Biochemist: The target is a GTP-binding protein from Gammaproteobacteria: MSVEHHDLAHEFPELKDRIHDLKMNDAHFRKLFEAYHELTREIENMENEVSPASTQAEEEAKMRRVHLKDELYRMLTASH

The starting antibody Fv is: VH: QITLKESGPTLVKPTQTLTLTCTFSGFSLSTFGVAVSWIRQPPGKALEWLASIYSSDSKLYNPSLKSRLTVTKDTSKNQVVLTMTNMDPVDTATYYCARELNLALDYWGQGTLVTVSS VL: DIQMTQSPSSLSTSVGDRVTITCRASQDVYKILAWYQQKPGKAPKLLIYDASNLQSGVASRFSGSGSGTDFTFTISSLQPEDVATYFCQQSFGASLTFGQGTKLEIK

Where do they meet?

Structural biologist: On a helical surface bearing H28, K31, acidic E34, E38 and E42, and R64 and L68. Unprefixed residues are the target's; H: and L: mark the antibody's heavy and light chains, each numbered sequentially. All structures and binding outcomes here are computed, not measured. Each candidate is built on and compared with the best design so far.

Biochemist: What does H:L60D/L:F92Y do?

Structural biologist: It is predicted to bind more weakly, with no reliable pose. Originally H:L60 packs against A27 and K31, and L:F92 against E71, so added polarity may suit these spots poorly.

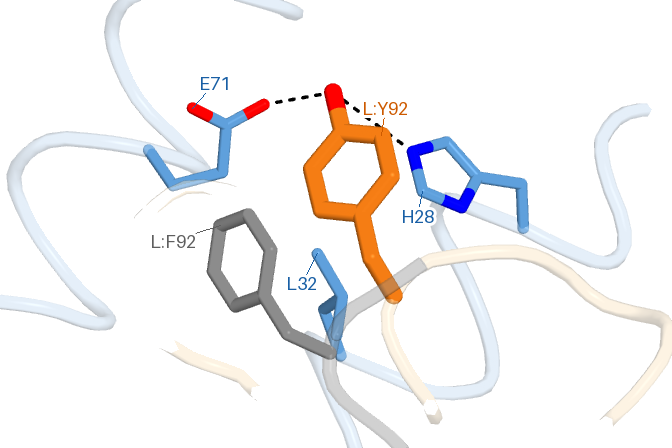
L:F92Y beside H28, L32 and E71, with the old side chain gray, the new orange and target residues blue. Each close-up shows one of several predicted models, with close polar atoms joined by dashes; a bond that most other predictions lack is treated as absent in the text.

Biochemist: And H:L103Y/L:D50Y?

Structural biologist: Predicted binding is far weaker, and the placement is uncertain. H:L103 rests on K31 and A35, where tyrosine may be too bulky, and replacing L:D50 removes the charge that pairs with R64.

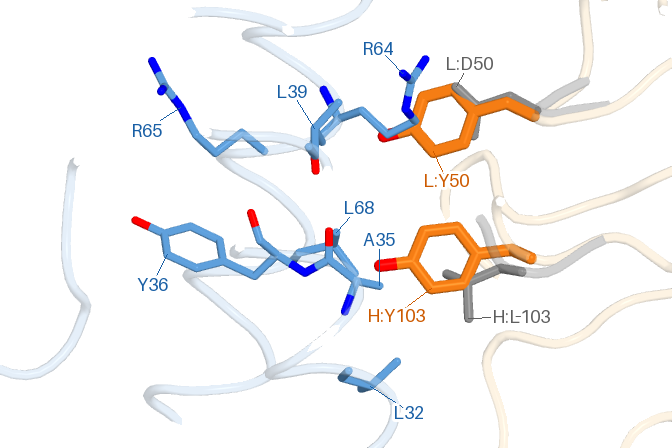
H:L103Y/L:D50Y overlaid on the earlier pose, near A35 and R64.

Biochemist: What about H:G33A/H:L101Y/L:I32F?

Structural biologist: This is predicted to be beneficial and becomes the best design so far. All three positions previously made little or no contact. Now H:A33 packs against E34 and E38, H:Y101 in CDR-H3 packs against and hydrogen-bonds to E38, and L:F32 rests on L68. A methyl, a hydroxyl-bearing ring and a broader hydrophobic face plausibly fill gaps, though their contributions cannot be separated.

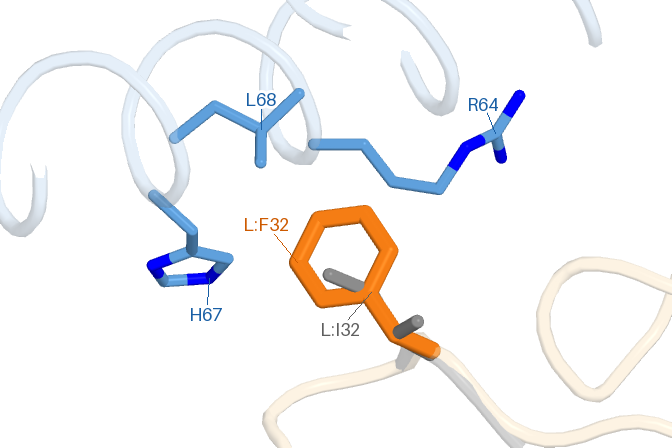
L:I32F beside R64, H67 and L68.

Biochemist: How does H:F32T/H:N102Y/L:A94T fare?

Structural biologist: It is expected to reduce affinity greatly, and no dependable pose emerges. It alters residues that pack against E34 and H37, hydrogen-bond to E42 and nestle against H28, respectively; any could matter.

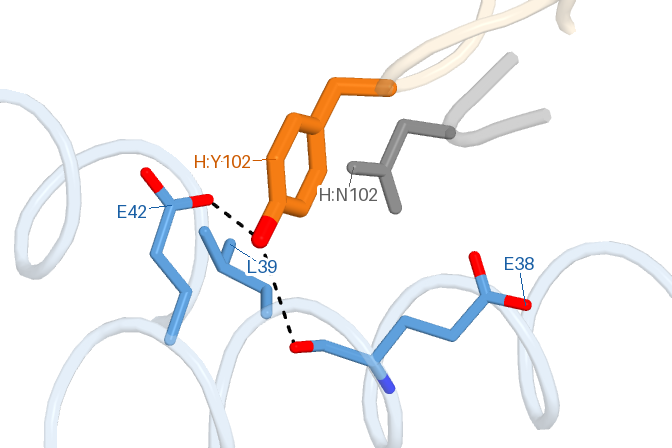
H:N102Y beside E38, L39 and E42.

Biochemist: And H:F32S/H:A33P/L:A94N?

Structural biologist: Predicted binding is much weaker. In CDR-H1, serine loses the ring's contacts and proline only grazes E34 and E38, perhaps by distorting the loop. L:N94 still meets H28 but lacks the backbone hydrogen bond, and H:L60 leaves K31.

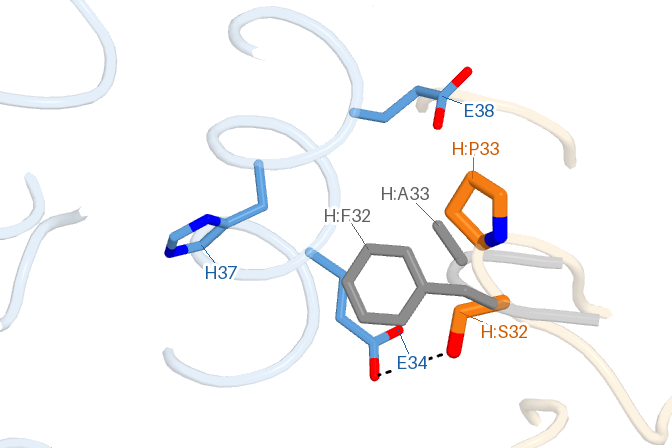
H:F32S/H:A33P beside E34, H37 and E38.

Biochemist: What of H:Y54V/H:S56D, in CDR-H2?

Structural biologist: The pair is predicted to be deleterious. Aspartate turns a hydrogen bond with R30 into a salt bridge, but valine loses tyrosine's packing against K31, and the backbones of L:S91 and L:G93 release K31 too. Gains at R30, E34 and A27 apparently cannot compensate.

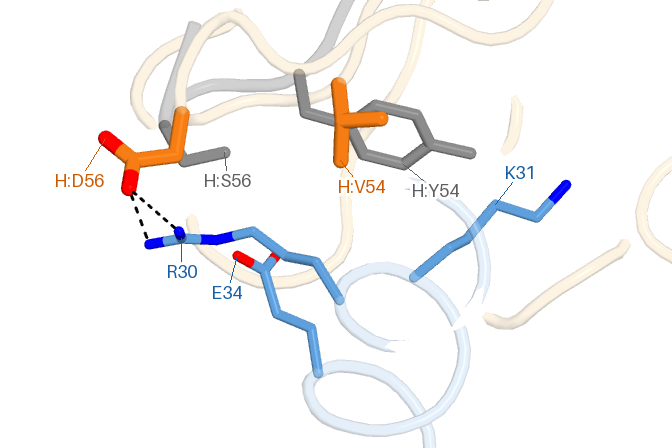
H:Y54V/H:S56D beside R30, K31 and E34.

Biochemist: And H:F32N/L:G93H?

Structural biologist: This candidate is predicted to bind more weakly. Asparagine loses the packing against E34 and H37, while L:H93 keeps the backbone bond to K31. Replacing glycine might still strain CDR-L3.

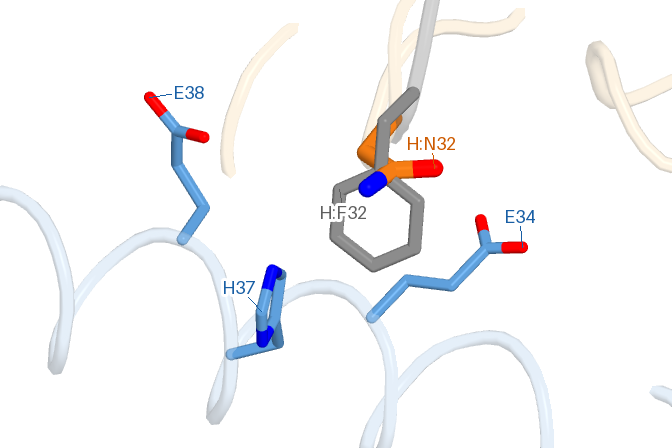
H:F32N beside E34, H37 and E38.

Biochemist: What happens with H:S56N/H:E100Q/L:Y30N?

Structural biologist: Predicted binding is far weaker, without a trustworthy pose. Beforehand, H:S56 hydrogen-bonds to R30, H:E100 grazes K31 and L:Y30 lies against H67. Losing a ring, or a negative charge near lysine, could contribute.

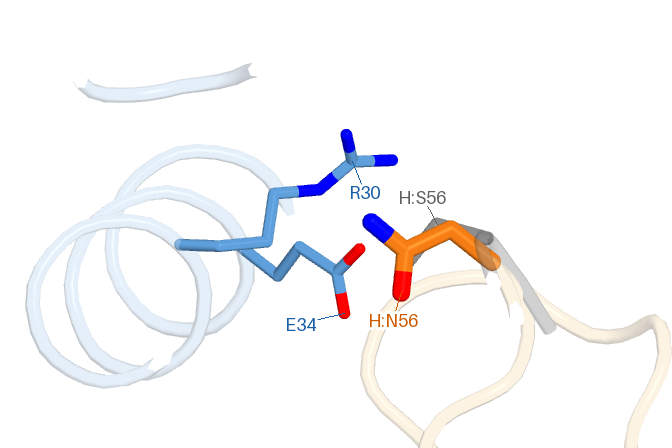
H:S56N beside R30 and E34.

Biochemist: And H:S56E/H:L60W?

Structural biologist: It is expected to reduce affinity. The antibody docks differently: H:E56 loses R30, and H:W60 abandons A27 and K31 for D26, M75 and A78. Tryptophan may not fit leucine's space.

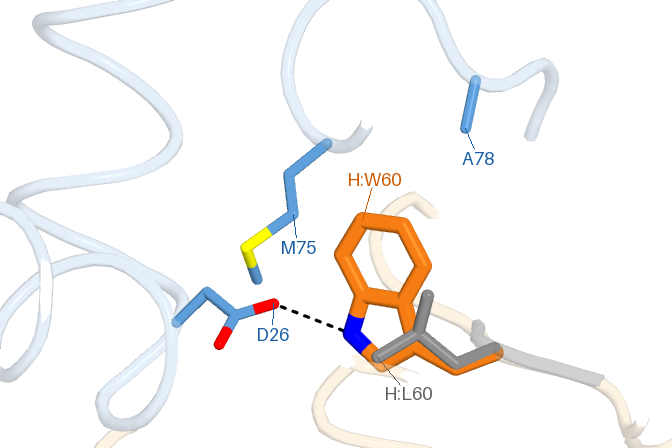
H:L60W near D26, M75 and A78, with the old binder overlaid on the new pose.

Biochemist: How about H:A33K/H:L60I?

Structural biologist: It is predicted to be strongly deleterious, leaving the docking unresolved. Although E34 and E38 are acidic, lysine may be too long for alanine's niche; isoleucine also reshapes the surface facing A27 and K31.

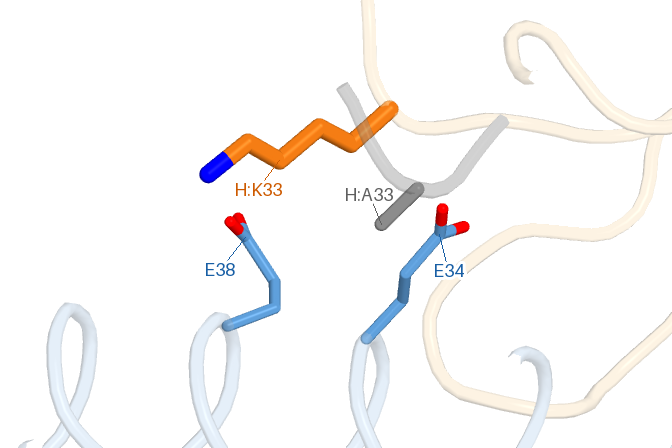
H:A33K overlaid on the earlier pose, near E34 and E38.

Biochemist: And H:S58R/H:N102M?

Structural biologist: Predicted binding is much weaker, with no settled arrangement. Methionine cannot reproduce asparagine's hydrogen bond to E42, and arginine puts positive charge where serine skirts R30, possibly causing repulsion.

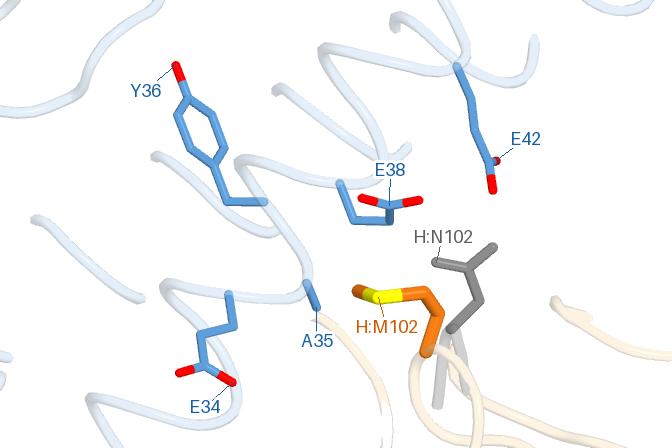
H:N102M overlaid on the earlier pose, near E38 and E42.

Biochemist: What does H:F32R/L:L96Y do?

Structural biologist: It is predicted to bind more weakly. L:Y96 gains packing against K31, but H:R32 approaches the like-charged R41. The pose shifts, separating H:A33 from E34, H:Y54 from K31 and H:S56 from R30, although CDR-H2 gains contacts with E34.

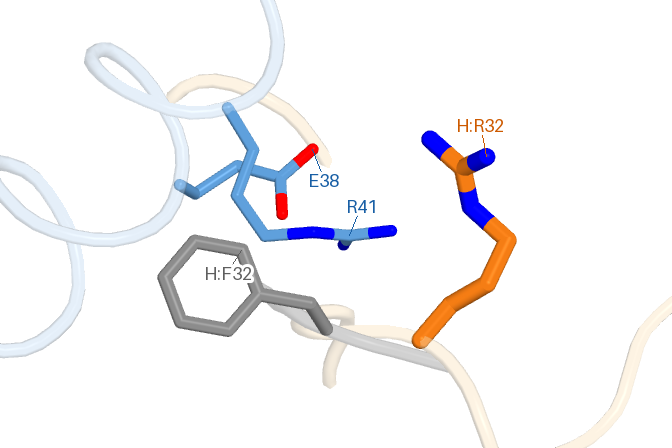
H:F32R near E38 and R41, with the old binder overlaid on the new pose.

Biochemist: And H:A33H/L:K31R/L:G93N?

Structural biologist: Expected affinity falls sharply, and the geometry is uncertain. L:K31 has no stable contact to lose, whereas enlarging H:A33 and L:G93 might crowd the target's E34, E38 and K31.

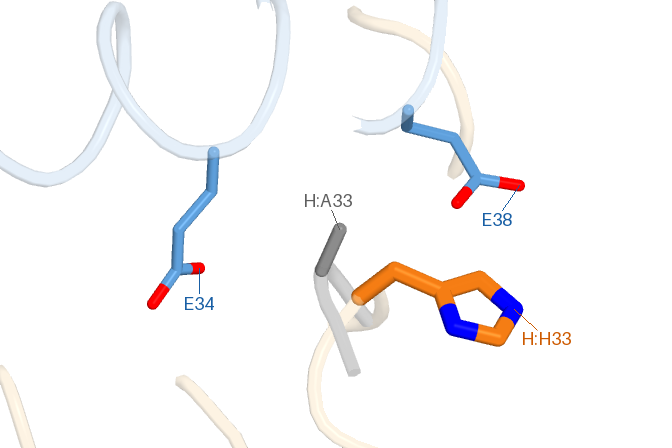
H:A33H overlaid on the earlier pose, near E34 and E38.

Biochemist: What about H:F32V/L:K31N/L:G93D?

Structural biologist: Predicted binding is far weaker. Valine loses the ring's packing and L:N31 only brushes R64 and H67, yet L:D93 retains the backbone bond to K31 and H:N102 gains one to R64. These contacts hardly explain so large a drop.

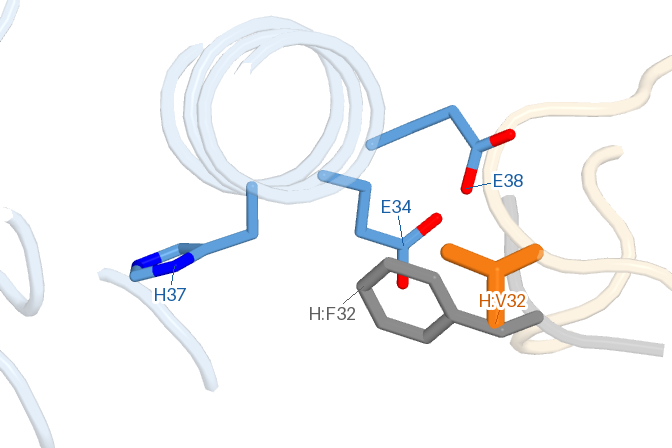
H:F32V beside E34, H37 and E38.

Biochemist: And H:A33G/H:L60E?

Structural biologist: This is predicted to be highly deleterious, with no credible pose. Glycine removes the methyl against E34 and E38, while glutamate replaces the leucine against A27 and K31. Both plausibly sacrifice nonpolar packing.

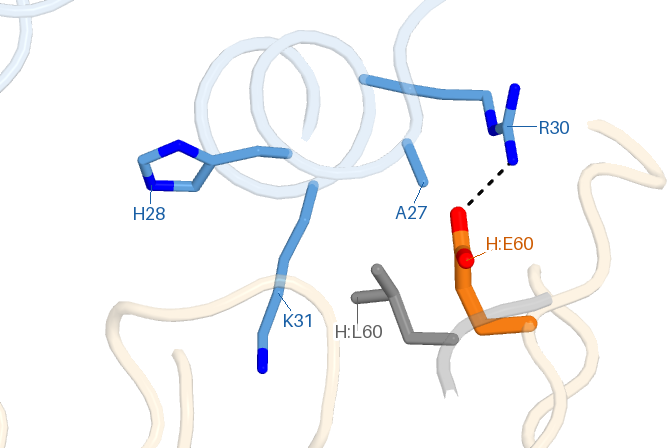
H:L60E beside A27, H28, R30 and K31.

Biochemist: How does H:F32S/L:S91N fare?

Structural biologist: It is predicted to bind more tightly and becomes the best design so far. L:N91 keeps serine's backbone bond to K31 and adds packing and another hydrogen bond, as suits an amide facing lysine. H:L103 and L:F92 also gain packing against the target's L32. H:S32 merely grazes E34 and H:S56 loosens from R30, so I suspect the gain centres on K31, though neither mutation appears alone.

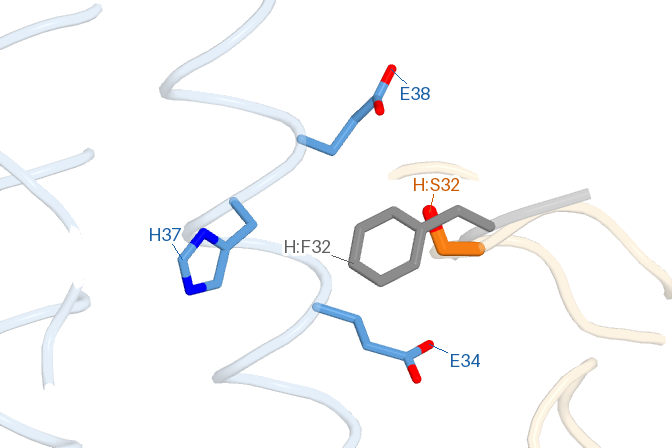
H:F32S beside E34, H37 and E38.

Biochemist: And H:S56R/L:F92Y/L:G93D?

Structural biologist: It is expected to reduce affinity greatly, and the antibody cannot be placed reliably. Arginine may repel R30, tyrosine's hydroxyl may disturb packing against L32 and E71, and aspartate may strain the backbone holding K31.

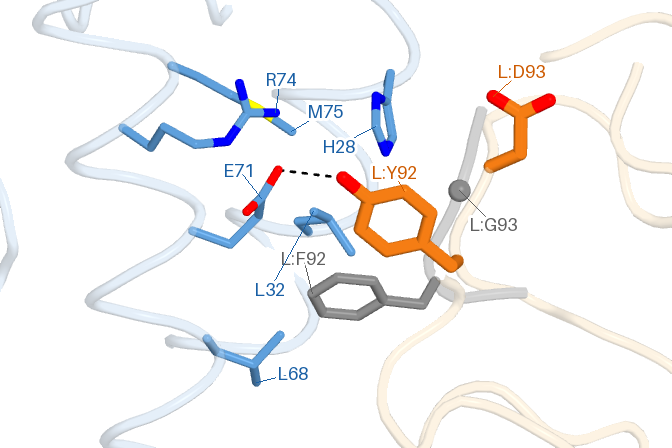
L:F92Y/L:G93D beside H28, L32 and E71.

Biochemist: What about L:N91Y/L:G93E?

Structural biologist: Predicted binding is much weaker, with no convincing pose. Both original residues hydrogen-bond to K31; larger replacements may crowd it, and tyrosine discards the amide.

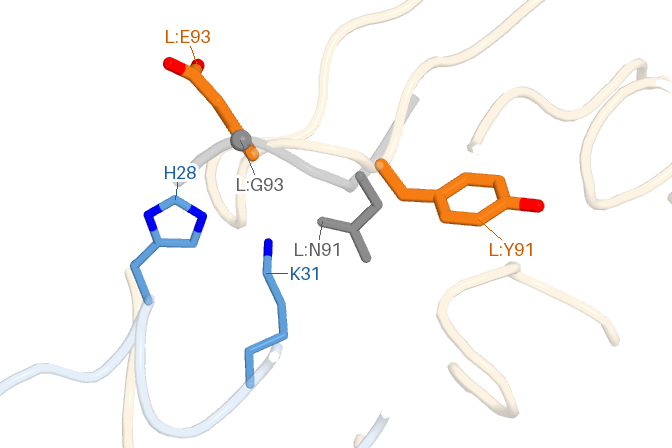
L:N91Y/L:G93E overlaid on the earlier pose, near H28 and K31.

Biochemist: Which design is best overall?

Structural biologist: The one carrying H:F32S/H:G33A/H:L101Y/L:I32F/L:S91N. It is predicted to bind far more tightly than the start, with moderate confidence in its interface: VH: QITLKESGPTLVKPTQTLTLTCTFSGFSLSTSAVAVSWIRQPPGKALEWLASIYSSDSKLYNPSLKSRLTVTKDTSKNQVVLTMTNMDPVDTATYYCAREYNLALDYWGQGTLVTVSS VL: DIQMTQSPSSLSTSVGDRVTITCRASQDVYKFLAWYQQKPGKAPKLLIYDASNLQSGVASRFSGSGSGTDFTFTISSLQPEDVATYFCQQNFGASLTFGQGTKLEIK

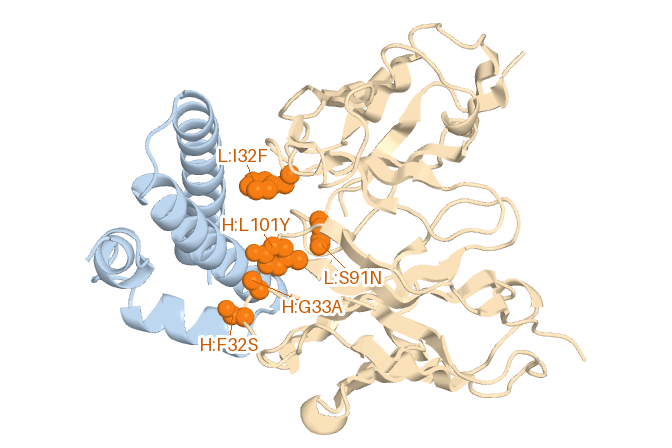
The final complex, with the target pale blue, the binder pale orange and the mutated side chains as orange spheres.

Biochemist: So what does this target want?

Structural biologist: The predictions favor surrounding K31 with aromatic H:Y54, leucines at H:60 and H:103, an amide at L:91 and the CDR-L3 backbone, which also holds H28. The acidic stretch suits small H:A33 and the hydrogen-bond donors H:Y101 and H:N102. Aromatic L:Y30, L:F32 and L:F92 cover H67, L68 and L32, respectively, while L:D50 pairs with R64. A ring at H:32 is dispensable in the final design.

They disfavor bulk at H:33, replacing H:L60, H:N102 or L:G93, and positive charge near R30 or R41. Because the mutations come in groups, each individual preference remains an inference.